The surface covered by the binder lay mainly across the β-strands of UPF0235 protein E6J17_04835, from the Terrabacteria group, and extended to the loop at its C-terminus. It mixed small and branched hydrophobic side chains with the long polar ones of arginine, lysine and glutamine. The binder was a nanobody (VHH) of 113 residues.

The target sequence was: MTENEVRFAVRLTPRGGSDAVEGVVDGVLRARVAAPPVEGAANQALLRLLADELGVARRAVRLVAGAAGRQKLVVVEGMTPGEVLARWPGLRV

The starting design was: QVQLQESGGGLVQAGGSLRLSCAASGNTSEFYNLGWYRQAPGKEREFVAAIFVGGITFYADSVKGRFTISRDNAKNTVYLQMNSLKPEDTAVYYCASMSNPYWGQGTQVTVSS

The predicted pose of the binder on its target:
């Protein structure tokens, strides 16, 4: 019953000087992007950052919820929970 | 593995309310990242709401303001309070973990106009 989808929470800081994953705190991935929180720019920068970090196609990373606000629910297709946890230990997936 | 059982569905008139329950047993450490999904006939299963560690919640835009997800840790149960129900909310509702979900039987919600 394996589907290759992983969903997790991200706390996003826009206007953060650069695009980077900052680590995991209390089961939540912390990320920053340089893009401002305007009209989805920060959201798109986040999704690109995560796709690059995980080595998956941009289309494999999508925002499920949280378009407004800093808490984001993200889904990644084409990876197992174990693969994501190997990249970001401590993440609650 | 957490084991999940949905209940609380039924037939209700538009504007009415229902409360769905998702009882968890087994490895309850996985209890903290659970969500509700729904599937109407002929449509793909869609995300409804989720509750994460620390009480962080997420909702689909179509249910925001009408549905509330909550958790009772003492009972290992997640609830979906559904208010102001509309015919388009008619679906089988499933409770599942957020990653690699195990899909149960679901619970049918039917909203008549």
């Amino acid at each position: 019953m394996t589907e290759n989808e992983v969903r997790f929470a991200v706390r996003l800081t826009p206007r953060g000087g650069s695009d980077a994953v900052e680590g995991v705190v209390d089961g939540v991935l912390r990320a920053r992007v340089a893009a401002p929180p305007v009209e989805g720019a920060a959201n798109q920068a986040l999704l690109r950052l995560l796709a690059d970090e995980l080595g998956v196609a941009r289309r494999a990373v999508r925002l499920v919820a949280g378009a407004a606000g800093r808490q984001k629910l993200v889904v990644v297709e084409g990876m197992t929970p174990g693969e994501v946890l190997a990249r970001w230990p401590g993440l609650r997936v | 593995q957490v084991q999940l059982q949905e209940s609380g569905g039924g037939l209700v008139q538009a504007g009415g309310s229902l409360r769905l329950s998702c009882a968890a047993s087994g490895n309850t450490s996985e209890f903290y990242n659970l969500g509700w999904y729904r599937q109407a006939p002929g449509k793909e299963r869609e995300f409804v709401a989720a509750i994460f560690v620390g009480g962080i919640t997420f909702y689909a835009d179509s249910v925001k303001g009408r549905f509330t997800i909550s958790r009772d840790n003492a009972k290992n149960t997640v609830y979906l309070q559904m208010n102001s129900l509309k015919p388009e909310d008619t679906a089988v509702y499933y409770c599942a973990s957020m990653s690699n979900p195990y899909w149960g039987q679901g619970t049918q919600v039917t909203v008549s106009s």

Residues were numbered sequentially along each chain, without an antibody numbering scheme. Every structure and effect reported here came from a computational model's assessment of the interface, and none was measured.

In the starting complex, binder residues F47 in the framework and F52, I56 and F58 in CDR2 covered a patch that included target A9, V64, A65, Q71 and L73. Binder M98 and S99 in CDR3 formed hydrogen bonds with target R7, and binder N33 in CDR1 formed one with the backbone of target R92.

The first mutant carried A50→F in CDR2, where the alanine had only grazed target L73. Given this mutation, the model expected diminished binding, and the starting design was retained. The phenylalanine rested against L73, and binder N33 drew closer to target R92. The added contact did not explain the decline, although a large ring may have been hard to accommodate among the aromatic residues already surrounding L73.

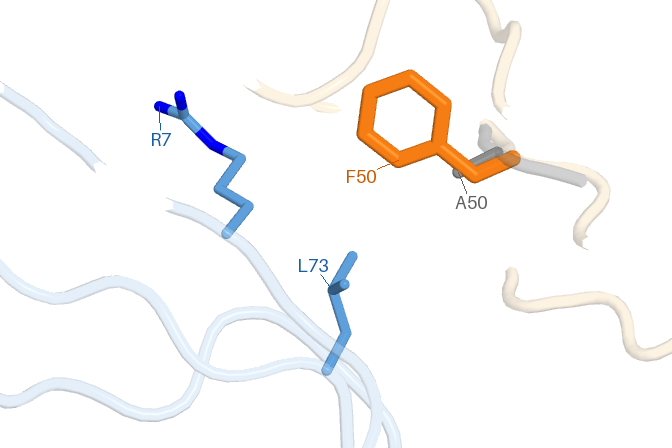
A50→F is shown with target R7 and L73, with the old side chain in gray, the new one in orange and the target's residues in blue. The close-ups each come from a single predicted structure, whose polar contacts are dashed; the text goes by what most predictions agree on, which may be fewer bonds.

The mutation F52→I replaced a CDR2 ring that lay against target F8, A9 and L73. Against the target, it made for an essentially unchanged binder in the prediction and was not carried forward. Isoleucine kept only the contact with A9, which suggested that the wider reach of the ring was dispensable.

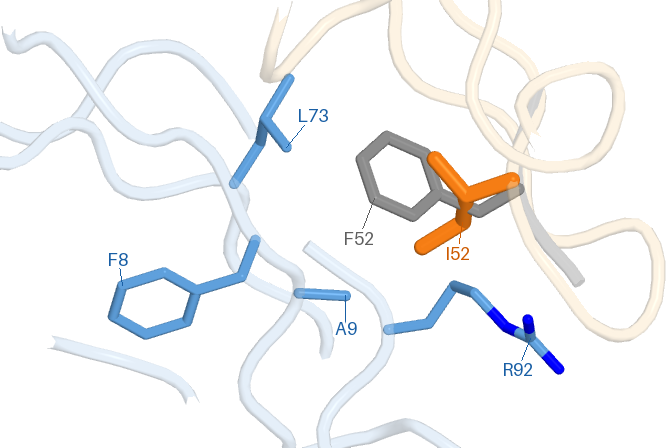
F52→I is shown with target F8, A9, L73 and R92.

In CDR3, P101→E altered a proline that had no consistent contact with the target. Predicted binding improved, and this mutant became the best design so far. The glutamate settled against P81 in a target helix. Binder Y37 also came to rest on target R7, while binder M98 paired its backbone with that of R7 and reached target V93. Since no salt bridge appeared, the benefit may have come from the new packing, or from freeing the loop of proline's backbone constraint.

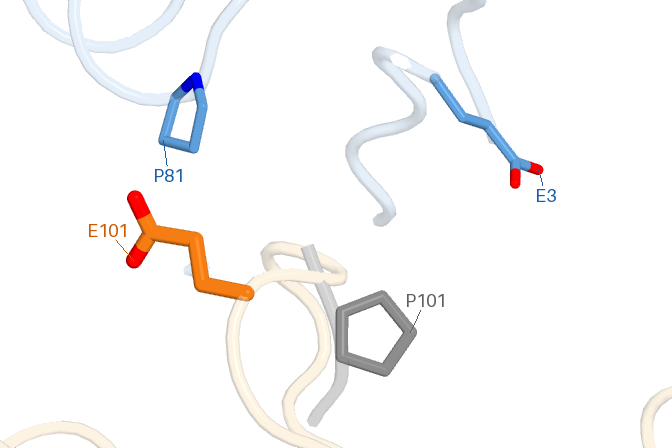
P101→E is shown with target E3 and P81.

The next mutant combined F52→M, I56→L and N100→G. Binder F52 had touched target F8, A9 and L73, while I56 had lain on target Q71 and N100, in CDR3, on target E5. With these mutations, the complex was predicted to form much less readily, and all were discarded. M52 still met F8 and L73, and L56 still met Q71, but G100 merely brushed target E3. Binder M98 and S99 both lost target V93, and S99 also lost target P81. A flexible glycine might have loosened CDR3, though its effect could not be separated from the others.

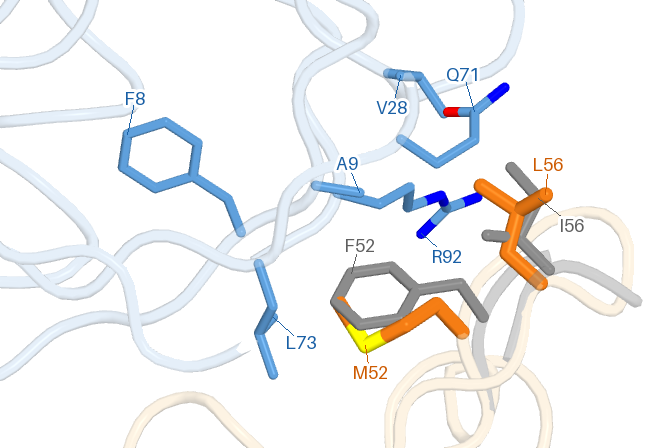
F52→M and I56→L are shown with target F8, A9, V28, Q71, L73 and R92.

The mutation G54→N placed a side chain at a CDR2 position that had made no lasting contact with the target. Given this change, the model expected improved binding, and N54 joined E101 in the best design so far. The asparagine came just within reach of target D26 and V28. A polar group plausibly suited this edge of the site, but such light contacts did not fully explain the gain.

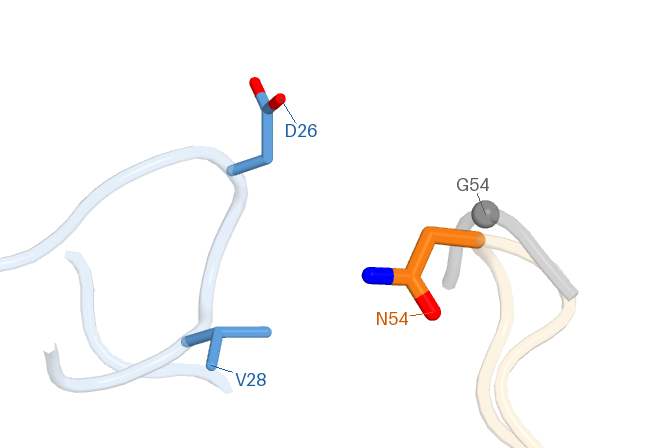
G54→N is shown with target D26 and V28.

In the M98→L mutant, the residue replaced had shared a backbone hydrogen bond with target R7 and lain against both R7 and V93. The mutation made for a much worse binder in the model, so methionine stayed. Leucine still touched R7 but lost the backbone pairing and V93. Binder S99 left target P81 and V93, and binder N33 lost its hydrogen bond to target R92. New hydrogen bonds from binder N54 to target D26 and from binder N100 to target E5 did not compensate. The branched leucine probably fitted poorly where the slender methionine had let the two backbones meet.

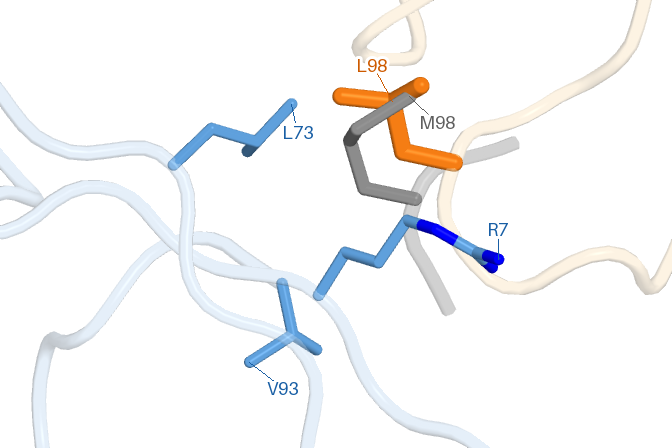
M98→L is shown with target R7, L73 and V93.

The CDR1 mutation T28→I changed a threonine that stood clear of the target. Predicted binding suffered greatly, and threonine was kept. Isoleucine was equally out of contact, yet binder M98 and S99 withdrew from target V93, and S99 from P81, while binder N100 gained hydrogen bonds to target E5 and R7. No direct contact accounted for this, and an altered CDR1 conformation may have disturbed CDR3.

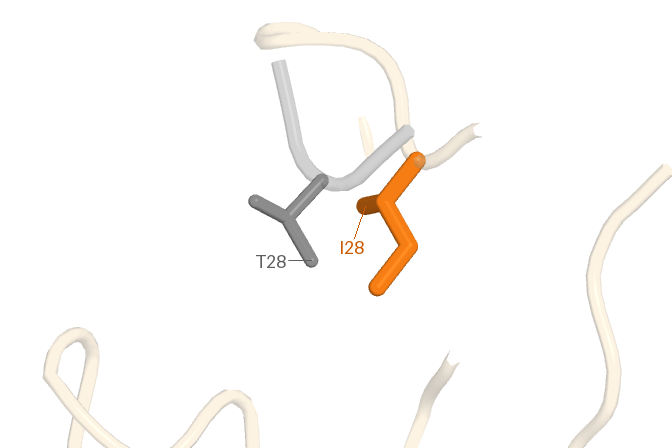
T28→I is shown alone, with no target residue near enough to be drawn.

Also in CDR1, F31→T removed a ring that had no settled partner on the target. The complex was predicted to form about as readily as before, and the mutation was not adopted. T31 made a backbone hydrogen bond to target R92, and binder F52 touched target F8, but these additions apparently counted for little.

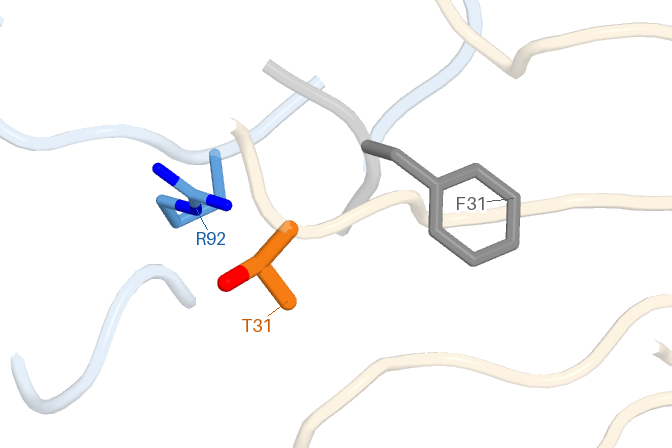
F31→T is shown with target R92.

The mutation F52→M was then made alone in the best design so far, where the ring lay on target A9 and L73. Given this substitution, the model expected binding to be largely unaltered, and phenylalanine remained. Methionine touched only A9, as isoleucine had, again suggesting that an aliphatic side chain sufficed here.

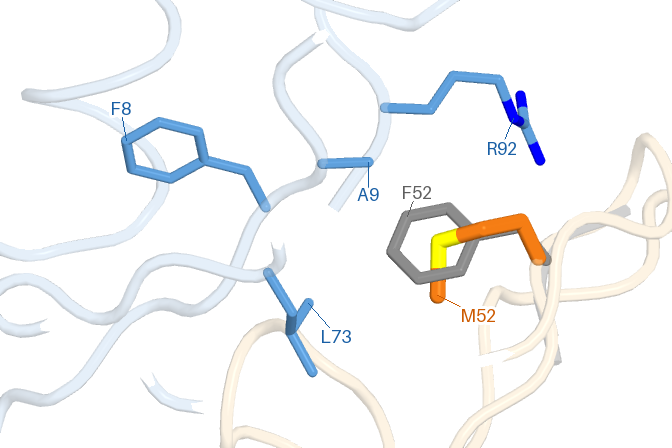
F52→M is shown with target F8, A9, L73 and R92.

The same exchange elsewhere in CDR2, F58→M, replaced a ring that spanned target A9, A65, Q71, K72 and L73. It made for a far worse predicted binder and was rejected. The model could no longer place the nanobody reliably, so no new contacts could be read. A flat, rigid ring probably covered these neighboring strands in a way that a flexible chain could not.

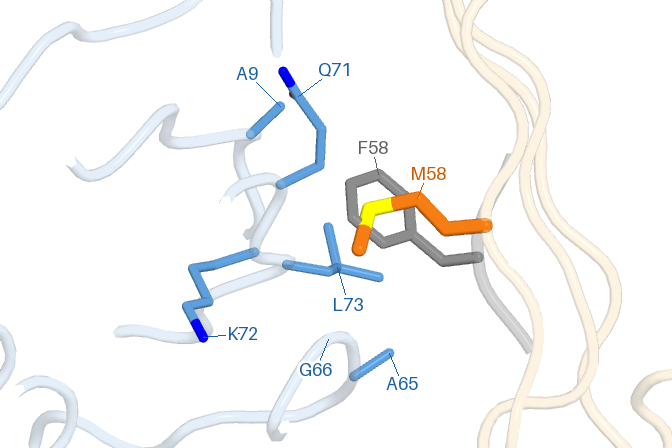
F58→M is shown with target A9, A65, G66, Q71, K72 and L73.

Another mutant brought together E30→S, F31→T and F52→M. Neither CDR1 residue had engaged the target consistently, whereas F52 had rested on target A9 and L73. Predicted binding improved, and all three mutations passed into the best design so far. S30 stayed away from the target, T31 skimmed target R92, and M52 held both A9 and L73. Binder I56 regained target Q71, while binder M98 gave up target V93. F31→T and F52→M had each been neutral alone, but E30→S was never isolated, so the gain could have reflected either that mutation or the combination.

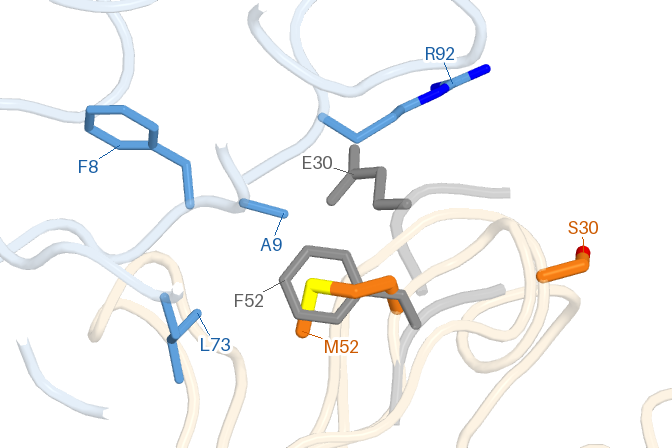
F52→M and E30→S are shown with target F8, A9, L73 and R92.

The mutation N33→D introduced a charge at a residue that had nestled against target R92 and V93 and formed hydrogen bonds with the backbone of each. With aspartate, the complex was predicted to form less readily, and asparagine was retained. A salt bridge to R92 replaced the earlier contacts. Binder Y37 and M98 both lost target R7, although binder F47 gained target A65 and binder N54 bonded to target D26. Unlike aspartate, the asparagine side chain can donate hydrogen bonds, which probably suited the target's C-terminal backbone better.

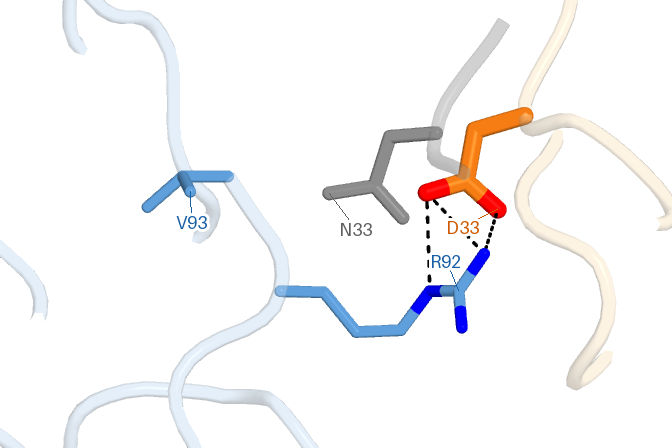
N33→D is shown with target R92 and V93.

In CDR2, I56→Q exchanged the hydrophobic side chain lying on target Q71 for a polar one. Given this mutation, the model expected much the same binding, and isoleucine stayed. Glutamine lay on Q71 in its turn, implying that the contact did not require a purely hydrophobic residue.

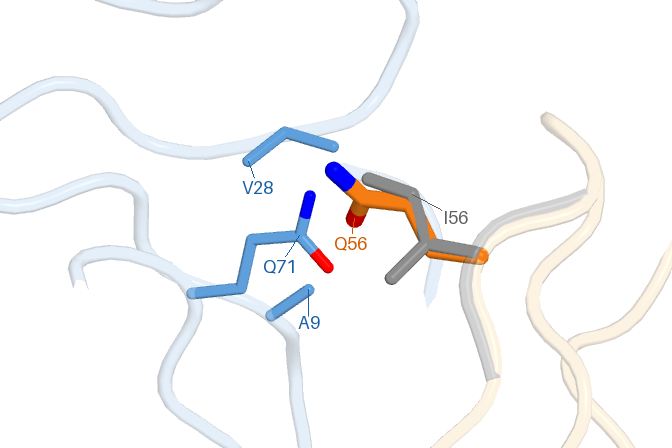
I56→Q is shown with target A9, V28 and Q71.

The mutation I56→A shortened the same side chain beside target Q71. It made for a worse binder in the prediction and was set aside. Alanine scarcely reached Q71. Taken with the glutamine result, this suggested that length mattered more than polarity at this position.

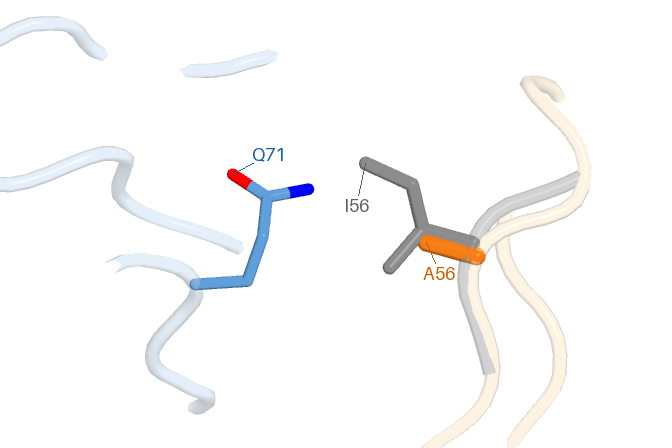
I56→A is shown with target Q71.

With F58→L, a branched aliphatic residue replaced the ring that covered target A9, A65 and Q71 to L73. Predicted binding suffered severely, and phenylalanine was kept. No dependable arrangement of the complex emerged. As neither leucine nor methionine could stand in, the patch appeared to need the breadth and shape of the ring as well as its hydrophobicity.

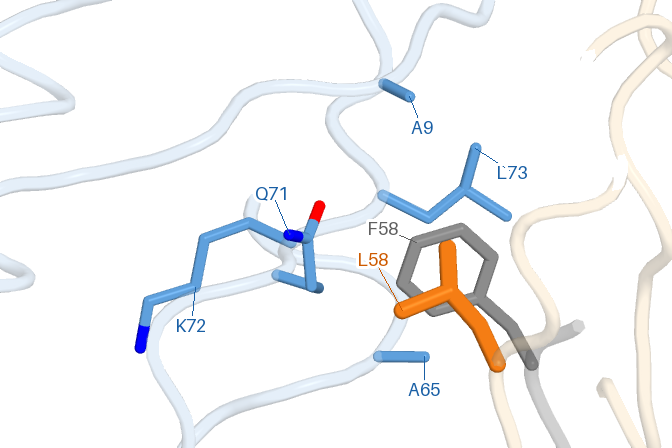
F58→L is shown with target A9, A65, Q71, K72 and L73.

The mutation T31→E put an acidic residue where threonine had lightly touched target R92. The complex was predicted to form about as readily, and the best design so far was unchanged. Glutamate made only the same glancing contact, with no salt bridge, and binder N100 lost its hydrogen bond to the backbone of target T2. The position was probably too peripheral for a complementary charge to matter.

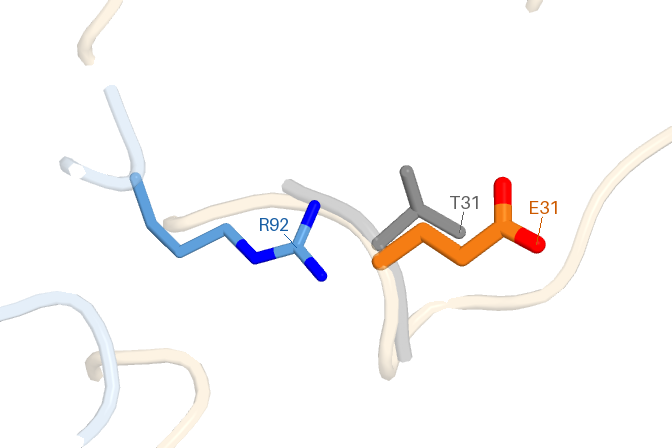
T31→E is shown with target R92.

A further mutant carried T31→W, M98→Q and S99→I. Binder T31 had brushed target R92, M98 had lain against target R7 and paired with its backbone, and S99 had touched target P81 and V93. Given these mutations, the model expected greatly diminished binding, and none was kept. W31 found no stable partner, Q98 touched R7 without the backbone bond, and I99 retained only V93. Binder I56, N100 and E101 also lost target Q71, T2 and P81, respectively. The missing backbone bond recalled M98→L, but the decline could not be assigned to one mutation.

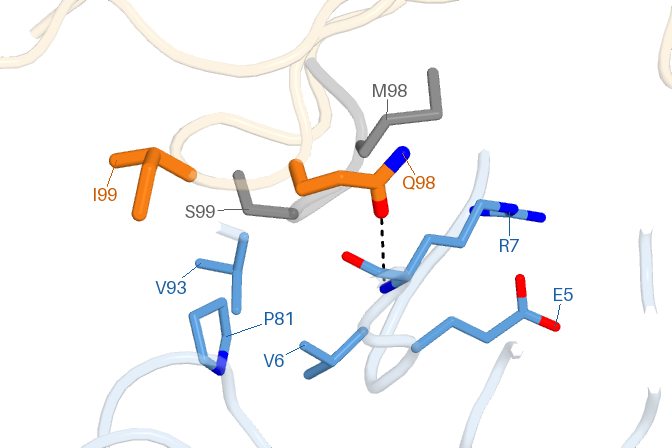
M98→Q and S99→I are shown with target E5, V6, R7, P81 and V93.

The combination of N33→E, I56→A and N100→H altered every CDR. Binder N33 had held target R92 and V93, I56 had rested on target Q71, and N100 had formed a hydrogen bond with the backbone of target T2. Together they made for a far worse predicted binder and were discarded. The modelled complex was too uncertain for its contacts to be interpreted. I56→A had been unfavorable alone, as had another acidic residue at position 33, so both may have contributed, while the effect of N100→H remained unknown.

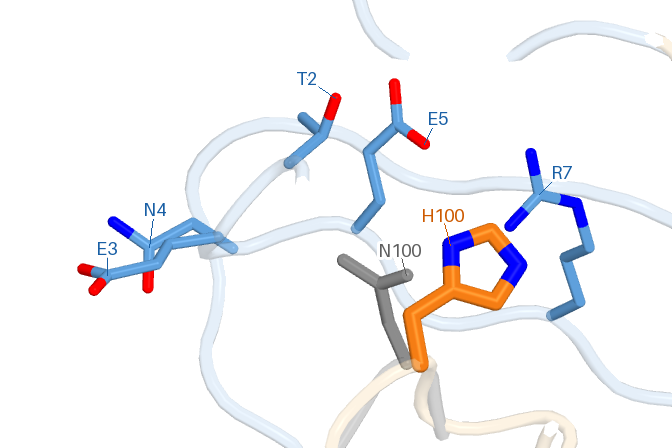
N100→H is shown with target T2, E3, N4, E5 and R7, with the mutant superimposed on the earlier design's pose.

The best design overall thus carried E30→S, F31→T, F52→M, G54→N and P101→E. Its predicted binding was far better than that of the starting design, and its interface was modelled with confidence.

Its sequence was: QVQLQESGGGLVQAGGSLRLSCAASGNTSSTYNLGWYRQAPGKEREFVAAIMVNGITFYADSVKGRFTISRDNAKNTVYLQMNSLKPEDTAVYYCASMSNEYWGQGTQVTVSS

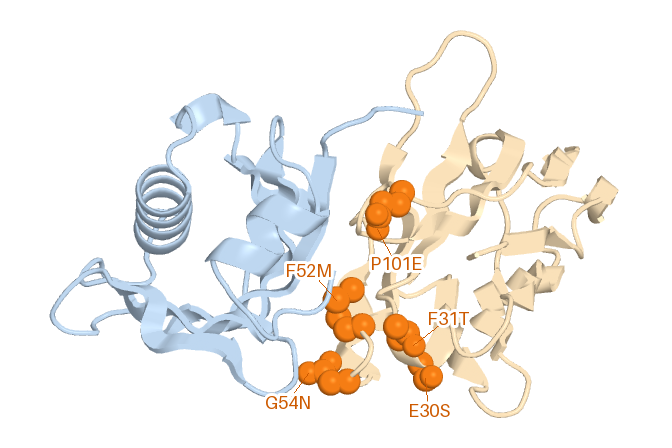
The whole final complex is shown with the target in pale blue, the binder in pale orange and the side chains that differ from the start as orange spheres.

Taken together, the predictions favored a binder that covered the target's strands while holding R7 and the C-terminus. On the strands, they called for phenylalanine at binder position 58, over target A9, A65 and Q71 to L73, with framework F47 nearby on target V64 and L73. Binder position 56 needed enough length to reach target Q71, position 52 accepted phenylalanine, isoleucine or methionine, and position 50 fared better with alanine than with a ring.

Across the rest of the site, the predictions favored methionine at binder position 98, paired with the backbone of target R7, and asparagine at position 33, bonded to the backbones of target R92 and V93. Binder E101 beside target P81 and binder N54 near target D26 were preferred to the original proline and glycine, while position 31 tolerated varied side chains. The model disfavored aliphatic replacements for binder F58, leucine at 98, an acidic residue at 33, alanine at 56 and, despite its distance from the target, isoleucine at 28. Several of the largest predicted losses coincided with binder S99 leaving target P81 and V93, and hydrogen bonds gained elsewhere did not make up for them.